Researcher: The target is a RanBD1 domain-containing protein from Oomycota, possibly just one domain of it. Its sequence: SDSPDDDCVFDAEKAKVFEFKKDEKRWADKGLHPLKVLVNKDSKKARILVRNEIGKIVLNSSLYKGMSIKAHETKGKKTGVIVSLQVDGAMTQYLLKVNAAKVDEFTKALEKAAASS

The starting binder is a nanobody: EVQLQASGGGLVQAGGSLRLSCAASRSNVNIYAMGWYRQAPGKQRELVASIEDFDDTEYPDSVKGRFAISRDNAENTVYLQMNSLKPEDTAVYYCNTVAINGREFWGQGTQVTVSS

Predicted structure:
């Protein structure tokens, strides 16, 4: 959840989450859910938190210095970002889509949060 | 592979209405957008309506206010409601999908004829 120990530096009411399946060479749809970027008030460690409607964790992964944050474009329009995150001990690519109007804000929040981690 | 089946075309009088539908096959392909295009004889294919992520829609000025695109995600189907039809709307109407990687898939088309 949103912990009282965290600052929320980005909030999307709806984000489409895709996980790259290396063995199938395709993006697996993990659903449409709220997404937050959180920064711990004390440690300044940052994470991406995605929960479904009943509060179950869909994605909860740390950001880190030097991580690649790539714009994802379809038909010349930025629609989200691709990031590599450690999930269950493995580095996994995620495509995180938000409304186009929020993509620049999202990217900047990720870059700032990752740099301070 | 996404296979698209369009239907609902036909002959209609000017001022009338028609509803097209397009069912997409089940697949592993992640769809970014679904849309309708039209092509009259001797003309280039042109966008009529699109619906993309977060239900954002787009229409050219020629149909804005008269046509409405919608979709049913449970049925993998997109619809085009066409109102206040004009003879200039006569064309073959094609549905398409655009995957998140930019690949496009096209249906066979359905004829719409608007008589004076």
């Amino acid at each position: 959840s949103d912990s009282p120990d965290d600052d929320c530096v980005f909030d999307a009411e709806k984000a489409k989450v895709f996980e790259f399946k290396k063995d199938e060479k395709r993006w697996a749809d993990k659903g449409l859910h709220p997404l937050k970027v959180l920064v711990n008030k004390d440690s300044k460690k940052a994470r991406i938190l995605v929960r479904n409607e009943i509060g179950k964790i869909v994605l909860n992964s740390s950001l880190y210095k030097g991580m690649s944050i790539k714009a994802h474009e379809t038909k010349g329009k930025k629609t989200g970002v691709i990031v590599s995150l450690q999930v269950d001990g493995a580095m996994t690519q995620y495509l995180l889509k938000v409304n186009a109007a929020k993509v620049d804000e999202f990217t900047k929040a990720l870059e700032k949060a990752a740099a301070s981690s | 592979e996404v296979q698209l089946q369009a239907s609902g075309g036909g002959l209609v009088q000017a001022g009338g209405s028609l509803r097209l539908s397009c069912a997409a096959s089940r697949s592993n392909v992640n769809i970014y957008a679904m849309g309708w295009y039209r092509q009259a004889p001797g003309k280039q294919r042109e966008l009529v309506a699109s619906i993309e992520d977060f239900d954002d829609t787009e229409y050219p000025d020629s149909v804005k206010g008269r046509f409405a695109i919608s979709r049913d995600n449970a049925e993998n189907t997109v619809y085009l409601q066409m109102n206040s039809l004009k003879p200039e709307d006569t064309a073959v109407y094609y549905c398409n999908t655009v995957a998140i990687n930019g690949r496009e898939f096209w249906g066979q088309g359905t004829q719409v004829t608007v008589s004076s």

What is the site like?

Modeller: It is mostly strands, where target Phe18 and Trp27 offer aromatic surface and Lys14, Lys16, Lys75, Lys77 and Lys97 supply positive charge on the strands and loops. Numbering is sequential along each chain, not an antibody scheme. All structures and effects on binding here are computed from a predicted interface, not measured.

Researcher: If you tried N30F with N101G as the first step, what would you anticipate?

Modeller: A large predicted decline. In CDR1, binder Asn30 rests on target Phe18 and hydrogen-bonds to the Trp27 backbone, which a phenylalanine side chain cannot do. Binder Asn101, in CDR3, has no steady partner. The variant cannot be placed reliably, and neither swap is isolated.

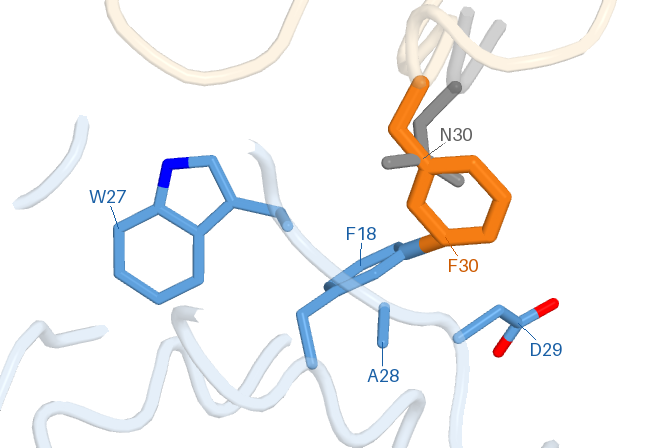
N30F near target Phe18 and Trp27, with the old side chain gray, the new one orange and target residues blue. Only one of the repeated predictions is pictured each time, with dashes for its possible hydrogen bonds; the text counts only contacts that most of the models share.

Researcher: Do F54D and I100M make a better binder?

Modeller: No, a far worse one is predicted, with no dependable pose. CDR2's Phe54 lies against target Lys14, Lys16, Leu32, Lys97, Val98 and Asn99, while CDR3's Ile100 touches target Trp27 and makes backbone hydrogen bonds to His72 and Thr74. Either swap could disturb that packing.

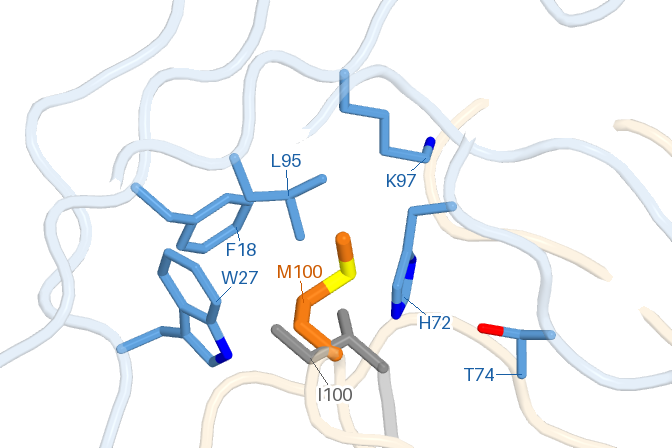
I100M near target Trp27, His72 and Thr74.

Researcher: Weaker or stronger with Y32W and E52Y?

Modeller: Much weaker, as modelled, and the pose is uncertain. Tryptophan may crowd target Thr74 and Thr79, where CDR1's Tyr32 sits, and tyrosine cannot keep the salt bridge from CDR2's Glu52 to target Lys77.

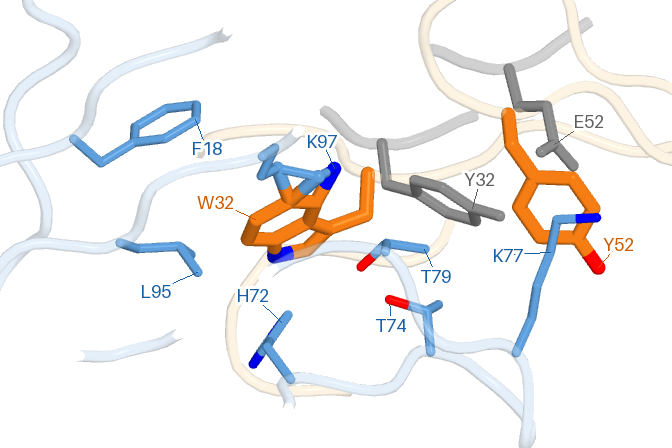
Y32W and E52Y near target Thr74, Lys77 and Thr79.

Researcher: What does E52D do to binding?

Modeller: It strengthens predicted binding, giving the best design so far. The shorter acid loses the bridge to target Lys77, and binder Asp53 loses its bridge to target Lys16, so the contacts don't explain the gain.

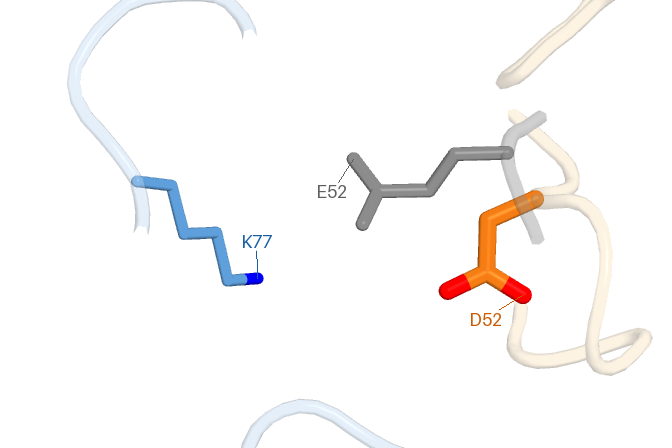
E52D beside target Lys77.

Researcher: What do Y32R and F54Y do to that design's affinity?

Modeller: They lower predicted affinity sharply, leaving no trustworthy pose. Arginine brings positive charge toward a lysine-rich surface, and tyrosine adds a hydroxyl to a closely packed ring. Either might be responsible.

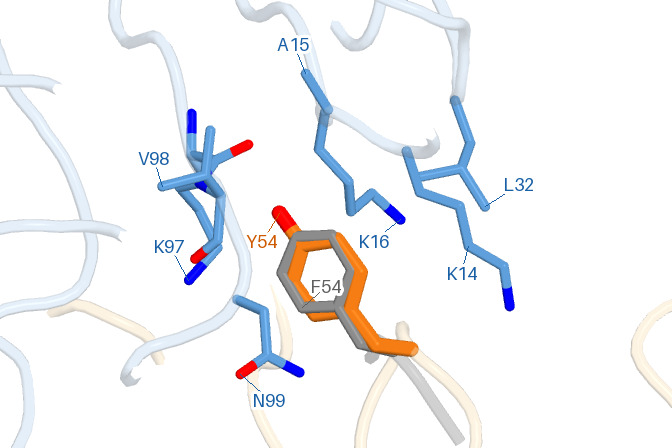
F54Y laid onto the earlier design's pose, near target Lys14, Leu32 and Val98.

Researcher: Does N30D help it bind?

Modeller: No, it is predicted to bind far worse, with no clear placement. Aspartate is about asparagine's size but cannot donate a side-chain hydrogen bond, and target Asp29 nearby may repel it. The neutral amide probably matters.

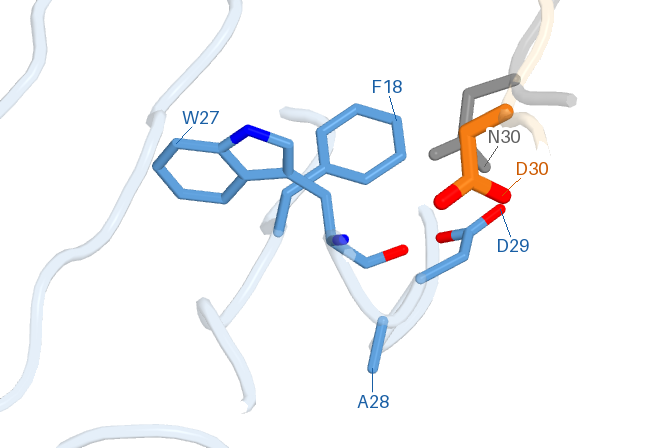
N30D near target Phe18, Trp27 and Asp29.

Researcher: What would you expect from R103Q?

Modeller: A decline in computed binding. Neither side chain at this CDR3 position steadily touches the target, but binder Asp53 and Phe54 both lose their packing against target Lys16, suggesting an indirect effect.

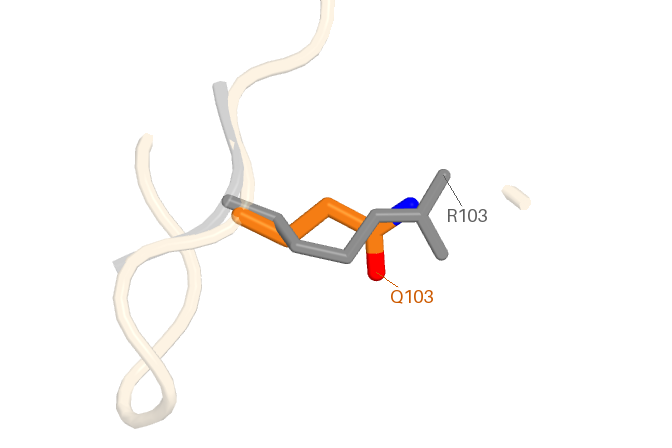
R103Q, with no target residue close enough to draw.

Researcher: Does E104D make this a better binder?

Modeller: No, it is predicted to be about the same, so it isn't kept. The shorter CDR3 acid still bridges to target Lys75 but stops packing against it, while binder Gly102 gains a backbone hydrogen bond to that lysine, perhaps compensating.

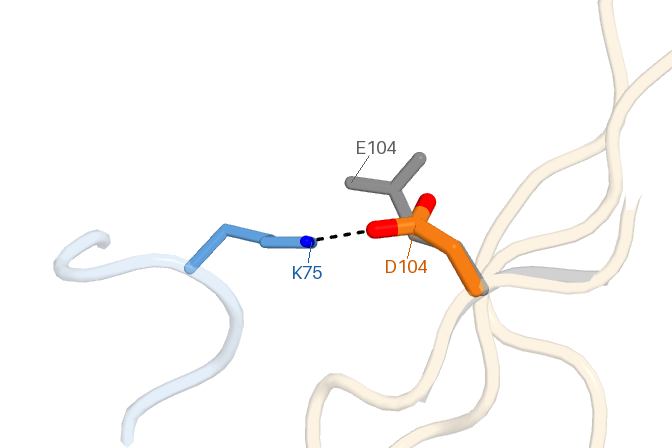
E104D beside target Lys75.

Researcher: Weaker or stronger with D53E and D56T?

Modeller: Weaker, by prediction. In CDR2, Glu53 keeps the bridge to target Lys97 and Thr56 the hydrogen bond to target Asn99. However, binder positions 53 and 54 stop resting on target Lys16, and new contact between Phe54 and target Ala15 apparently doesn't make up for it.

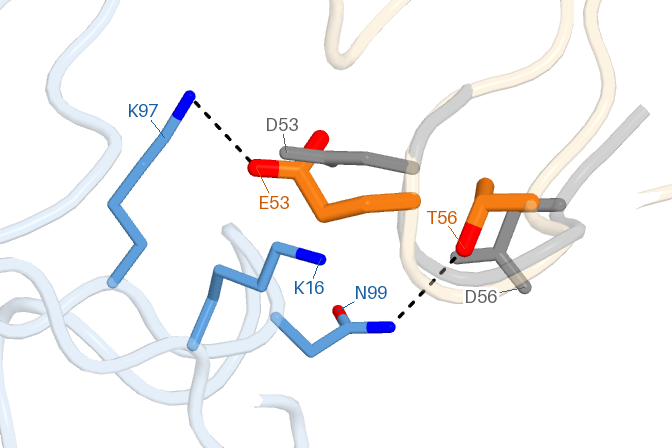
D53E and D56T near target Lys16, Lys97 and Asn99.

Researcher: What do N28P, F54R, V98I and G102L together do to binding?

Modeller: They greatly weaken modelled binding, and no reliable pose emerges. Arginine would replace a ring nestled among target lysines, inviting repulsion. Binder Val98 and Gly102 lie by target Lys75, where extra bulk may not fit, and proline could constrain CDR1. The causes can't be separated.

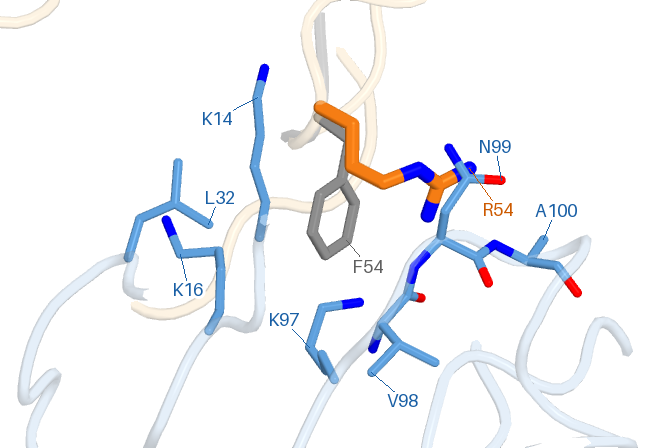
F54R laid onto the earlier design's pose, among target Lys14, Lys16 and Lys97.

Researcher: What do Y32H, F54W, V98T and N101F do to affinity?

Modeller: They raise predicted affinity, and all four join E52D in the best design so far. Binder His32 stays against target Thr74 and Thr79 and adds a hydrogen bond to Lys97. Binder Trp54 bonds to the backbone of target Lys14, and binder Thr98 still touches target Lys75. Binder Phe101 reaches target Trp27 and His72, plausible partners for a ring. Binder Asp53 switches its bridge from target Lys97 to Lys16, and binder Asp55 gains one to target Lys14. No single swap can take the credit.

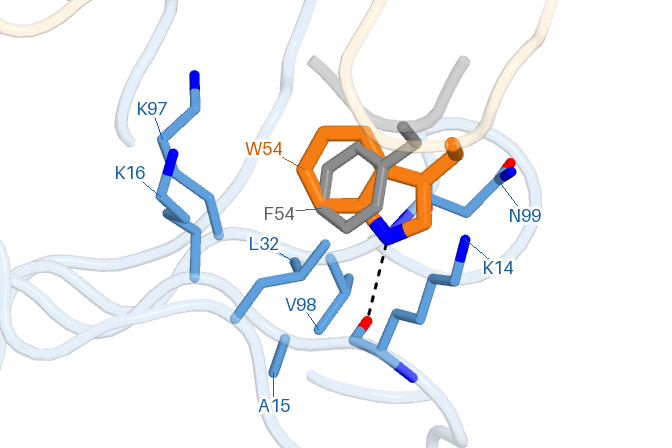
F54W near target Lys14, Leu32 and Lys97.

Researcher: Does D56S improve binding?

Modeller: No, predicted binding stays about level, and Asp56 remains. Serine only grazes target Asn99, losing the hydrogen bond, while binder Trp54 gains contact with target Lys16. That bond seems dispensable here.

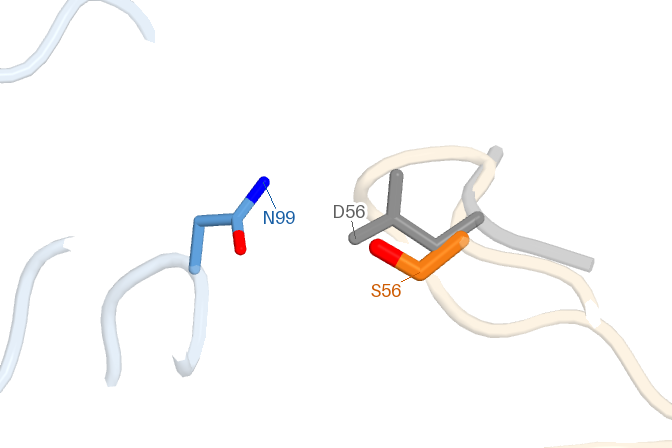
D56S beside target Asn99.

Researcher: What would you anticipate from a step combining H32Y, A33L, W54F and F101N?

Modeller: A steep predicted decline. The three reversions remove the hydrogen bonds to target Lys97 and Lys14 and the ring against Trp27 and His72, and two CDR2 salt bridges go too. Those losses may outweigh gains such as binder Leu33 touching target Lys75, or the leucine may itself hurt.

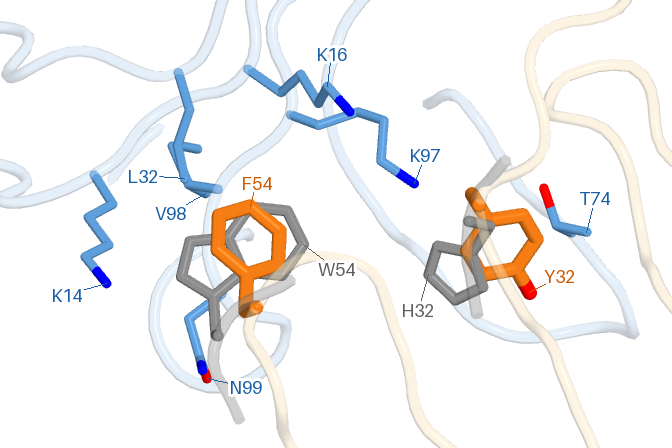
W54F and H32Y near target Lys14, Thr74 and Lys97.

Researcher: Do H32Y and R103Q make a better binder?

Modeller: No, a worse one, as computed. Tyrosine keeps the threonine contacts but loses the hydrogen bond to target Lys97, and CDR2 loses two polar links to target Lys14. Binder position 103 still has no steady partner, but R103Q alone hurt earlier, so tyrosine can't be singled out.

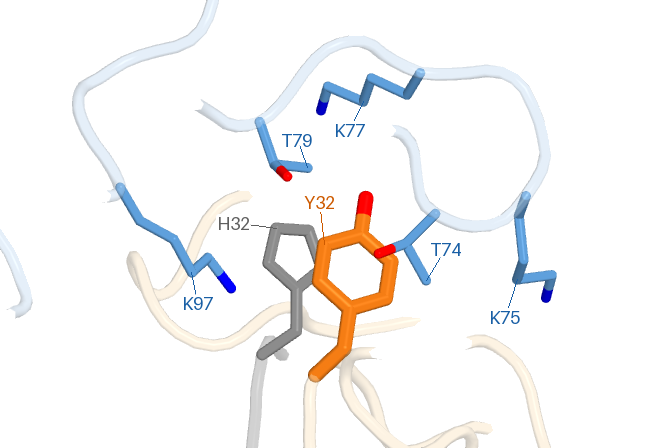
H32Y near target Thr74, Thr79 and Lys97.

Researcher: Weaker or stronger with N30F, W54F, F101N and E104D?

Modeller: Far weaker in the prediction, and the pose shifts. Binder positions 30 and 101 lose their hold around target Trp27, position 54 loses its bond to target Lys14, and His32 leaves both target threonines. Binder Asp104 still bridges to target Lys75. This fits a need for Asn30 without proving it.

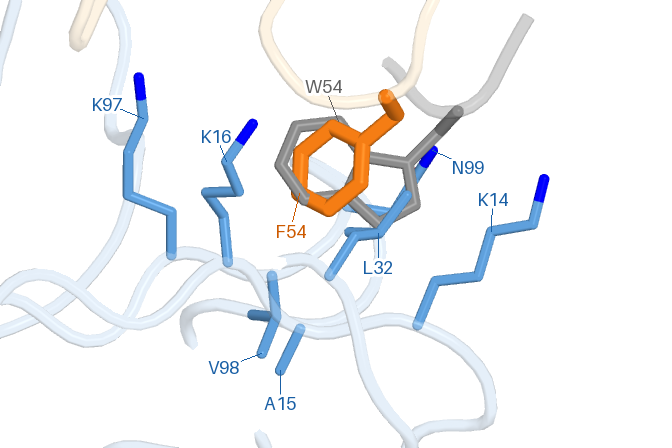
W54F near target Lys14, Leu32 and Val98.

Researcher: What does E104D alone do to binding now?

Modeller: It weakens predicted binding. The bridge to target Lys75 persists, so the contacts offer no explanation. The same swap was neutral earlier, which suggests its effect depends on the surrounding sequence.

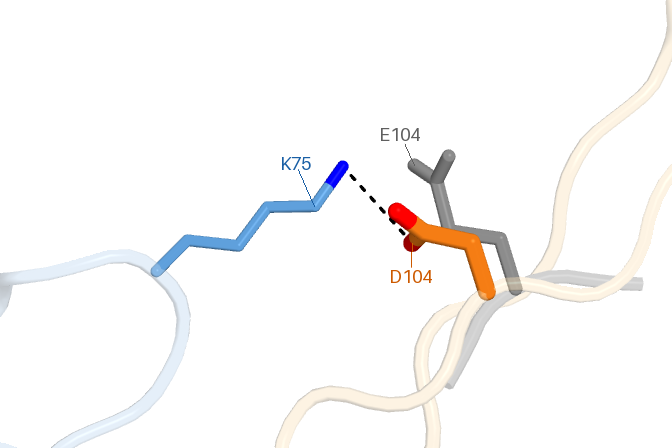
E104D next to target Lys75.

Researcher: What do H32Y, F101Y, G102R and E104L do to affinity?

Modeller: They lower expected affinity greatly, with no credible pose. Leucine cannot bridge to target Lys75, and arginine adds positive charge beside it. That seems unfavorable, though either tyrosine may contribute.

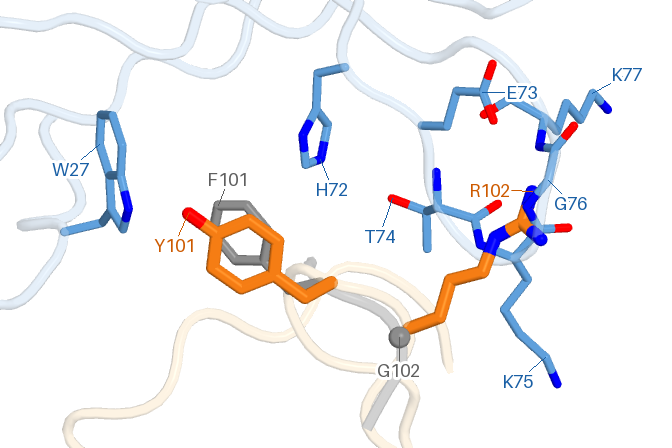
F101Y and G102R laid onto the earlier design's pose, near target Trp27, His72 and Lys75.

Researcher: Do A33S and W54L make it bind better?

Modeller: Yes, predicted binding goes up, and both are kept. Binder position 33 has no steady contact either way. The smaller Leu54 gives up target Leu32, Lys97 and Asn99, sits against Ala15, Lys16 and Val98, and makes a backbone hydrogen bond to Lys14. Binder Asp53 returns its bridge to target Lys97, and binder Asp56 replaces Asp55 in pairing with target Lys14. CDR2 may settle better, but neither swap is isolated.

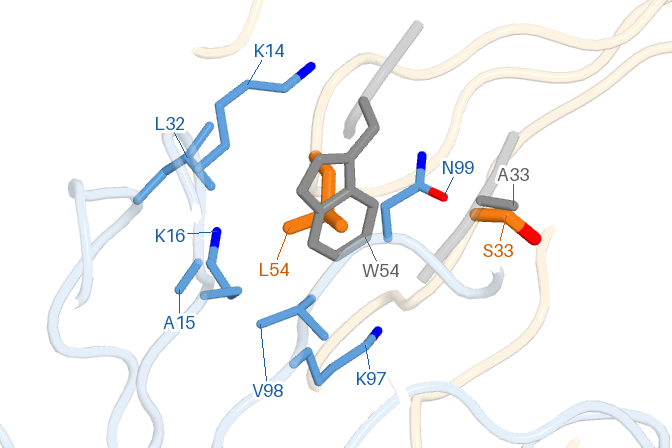
W54L and A33S, with target Lys14, Ala15, Lys16 and Val98.

Researcher: Which design is best overall?

Modeller: That one, carrying Y32H, A33S, E52D, F54L, V98T and N101F. It is predicted to bind far better than the start, with a confidently modelled interface. Its sequence: EVQLQASGGGLVQAGGSLRLSCAASRSNVNIHSMGWYRQAPGKQRELVASIDDLDDTEYPDSVKGRFAISRDNAENTVYLQMNSLKPEDTAVYYCNTTAIFGREFWGQGTQVTVSS

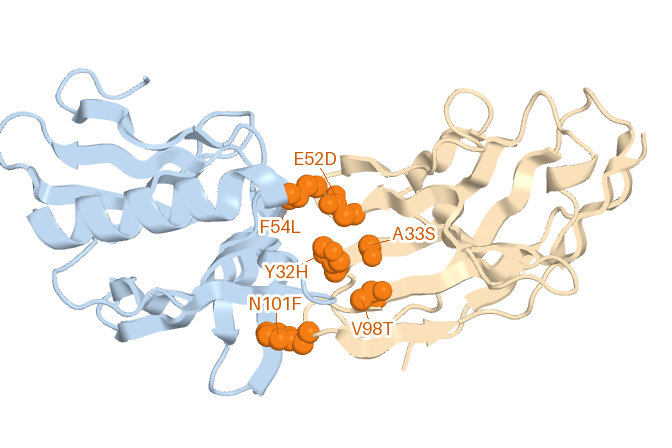
The final complex, with the target pale blue, the binder pale orange and side chains that differ from the start as orange spheres.

Researcher: What does this target want from a binder?

Modeller: The predictions favor hydrophobic packing flanked by acids. Around target Phe18, Trp27 and His72, they favor binder Asn30's neutral amide, Ile100 with its backbone hydrogen bonds, and Phe101's ring. They also favor histidine at binder position 32, bonding to target Lys97, and a hydrophobic residue at 54 that need not be aromatic, although His32, Leu54 and Phe101 each arrive alongside other swaps. Binder Asp53, Asp56 and Glu104 pair with target Lys97, Lys14 and Lys75 respectively, while position 52 does better with the shorter acid.

They disfavor replacing binder Asn30 or Arg103, and shortening Glu104 is neutral at best. Less certainly, since only combined swaps show it, they disfavor a charge at binder position 54 and new arginines facing the target's lysines.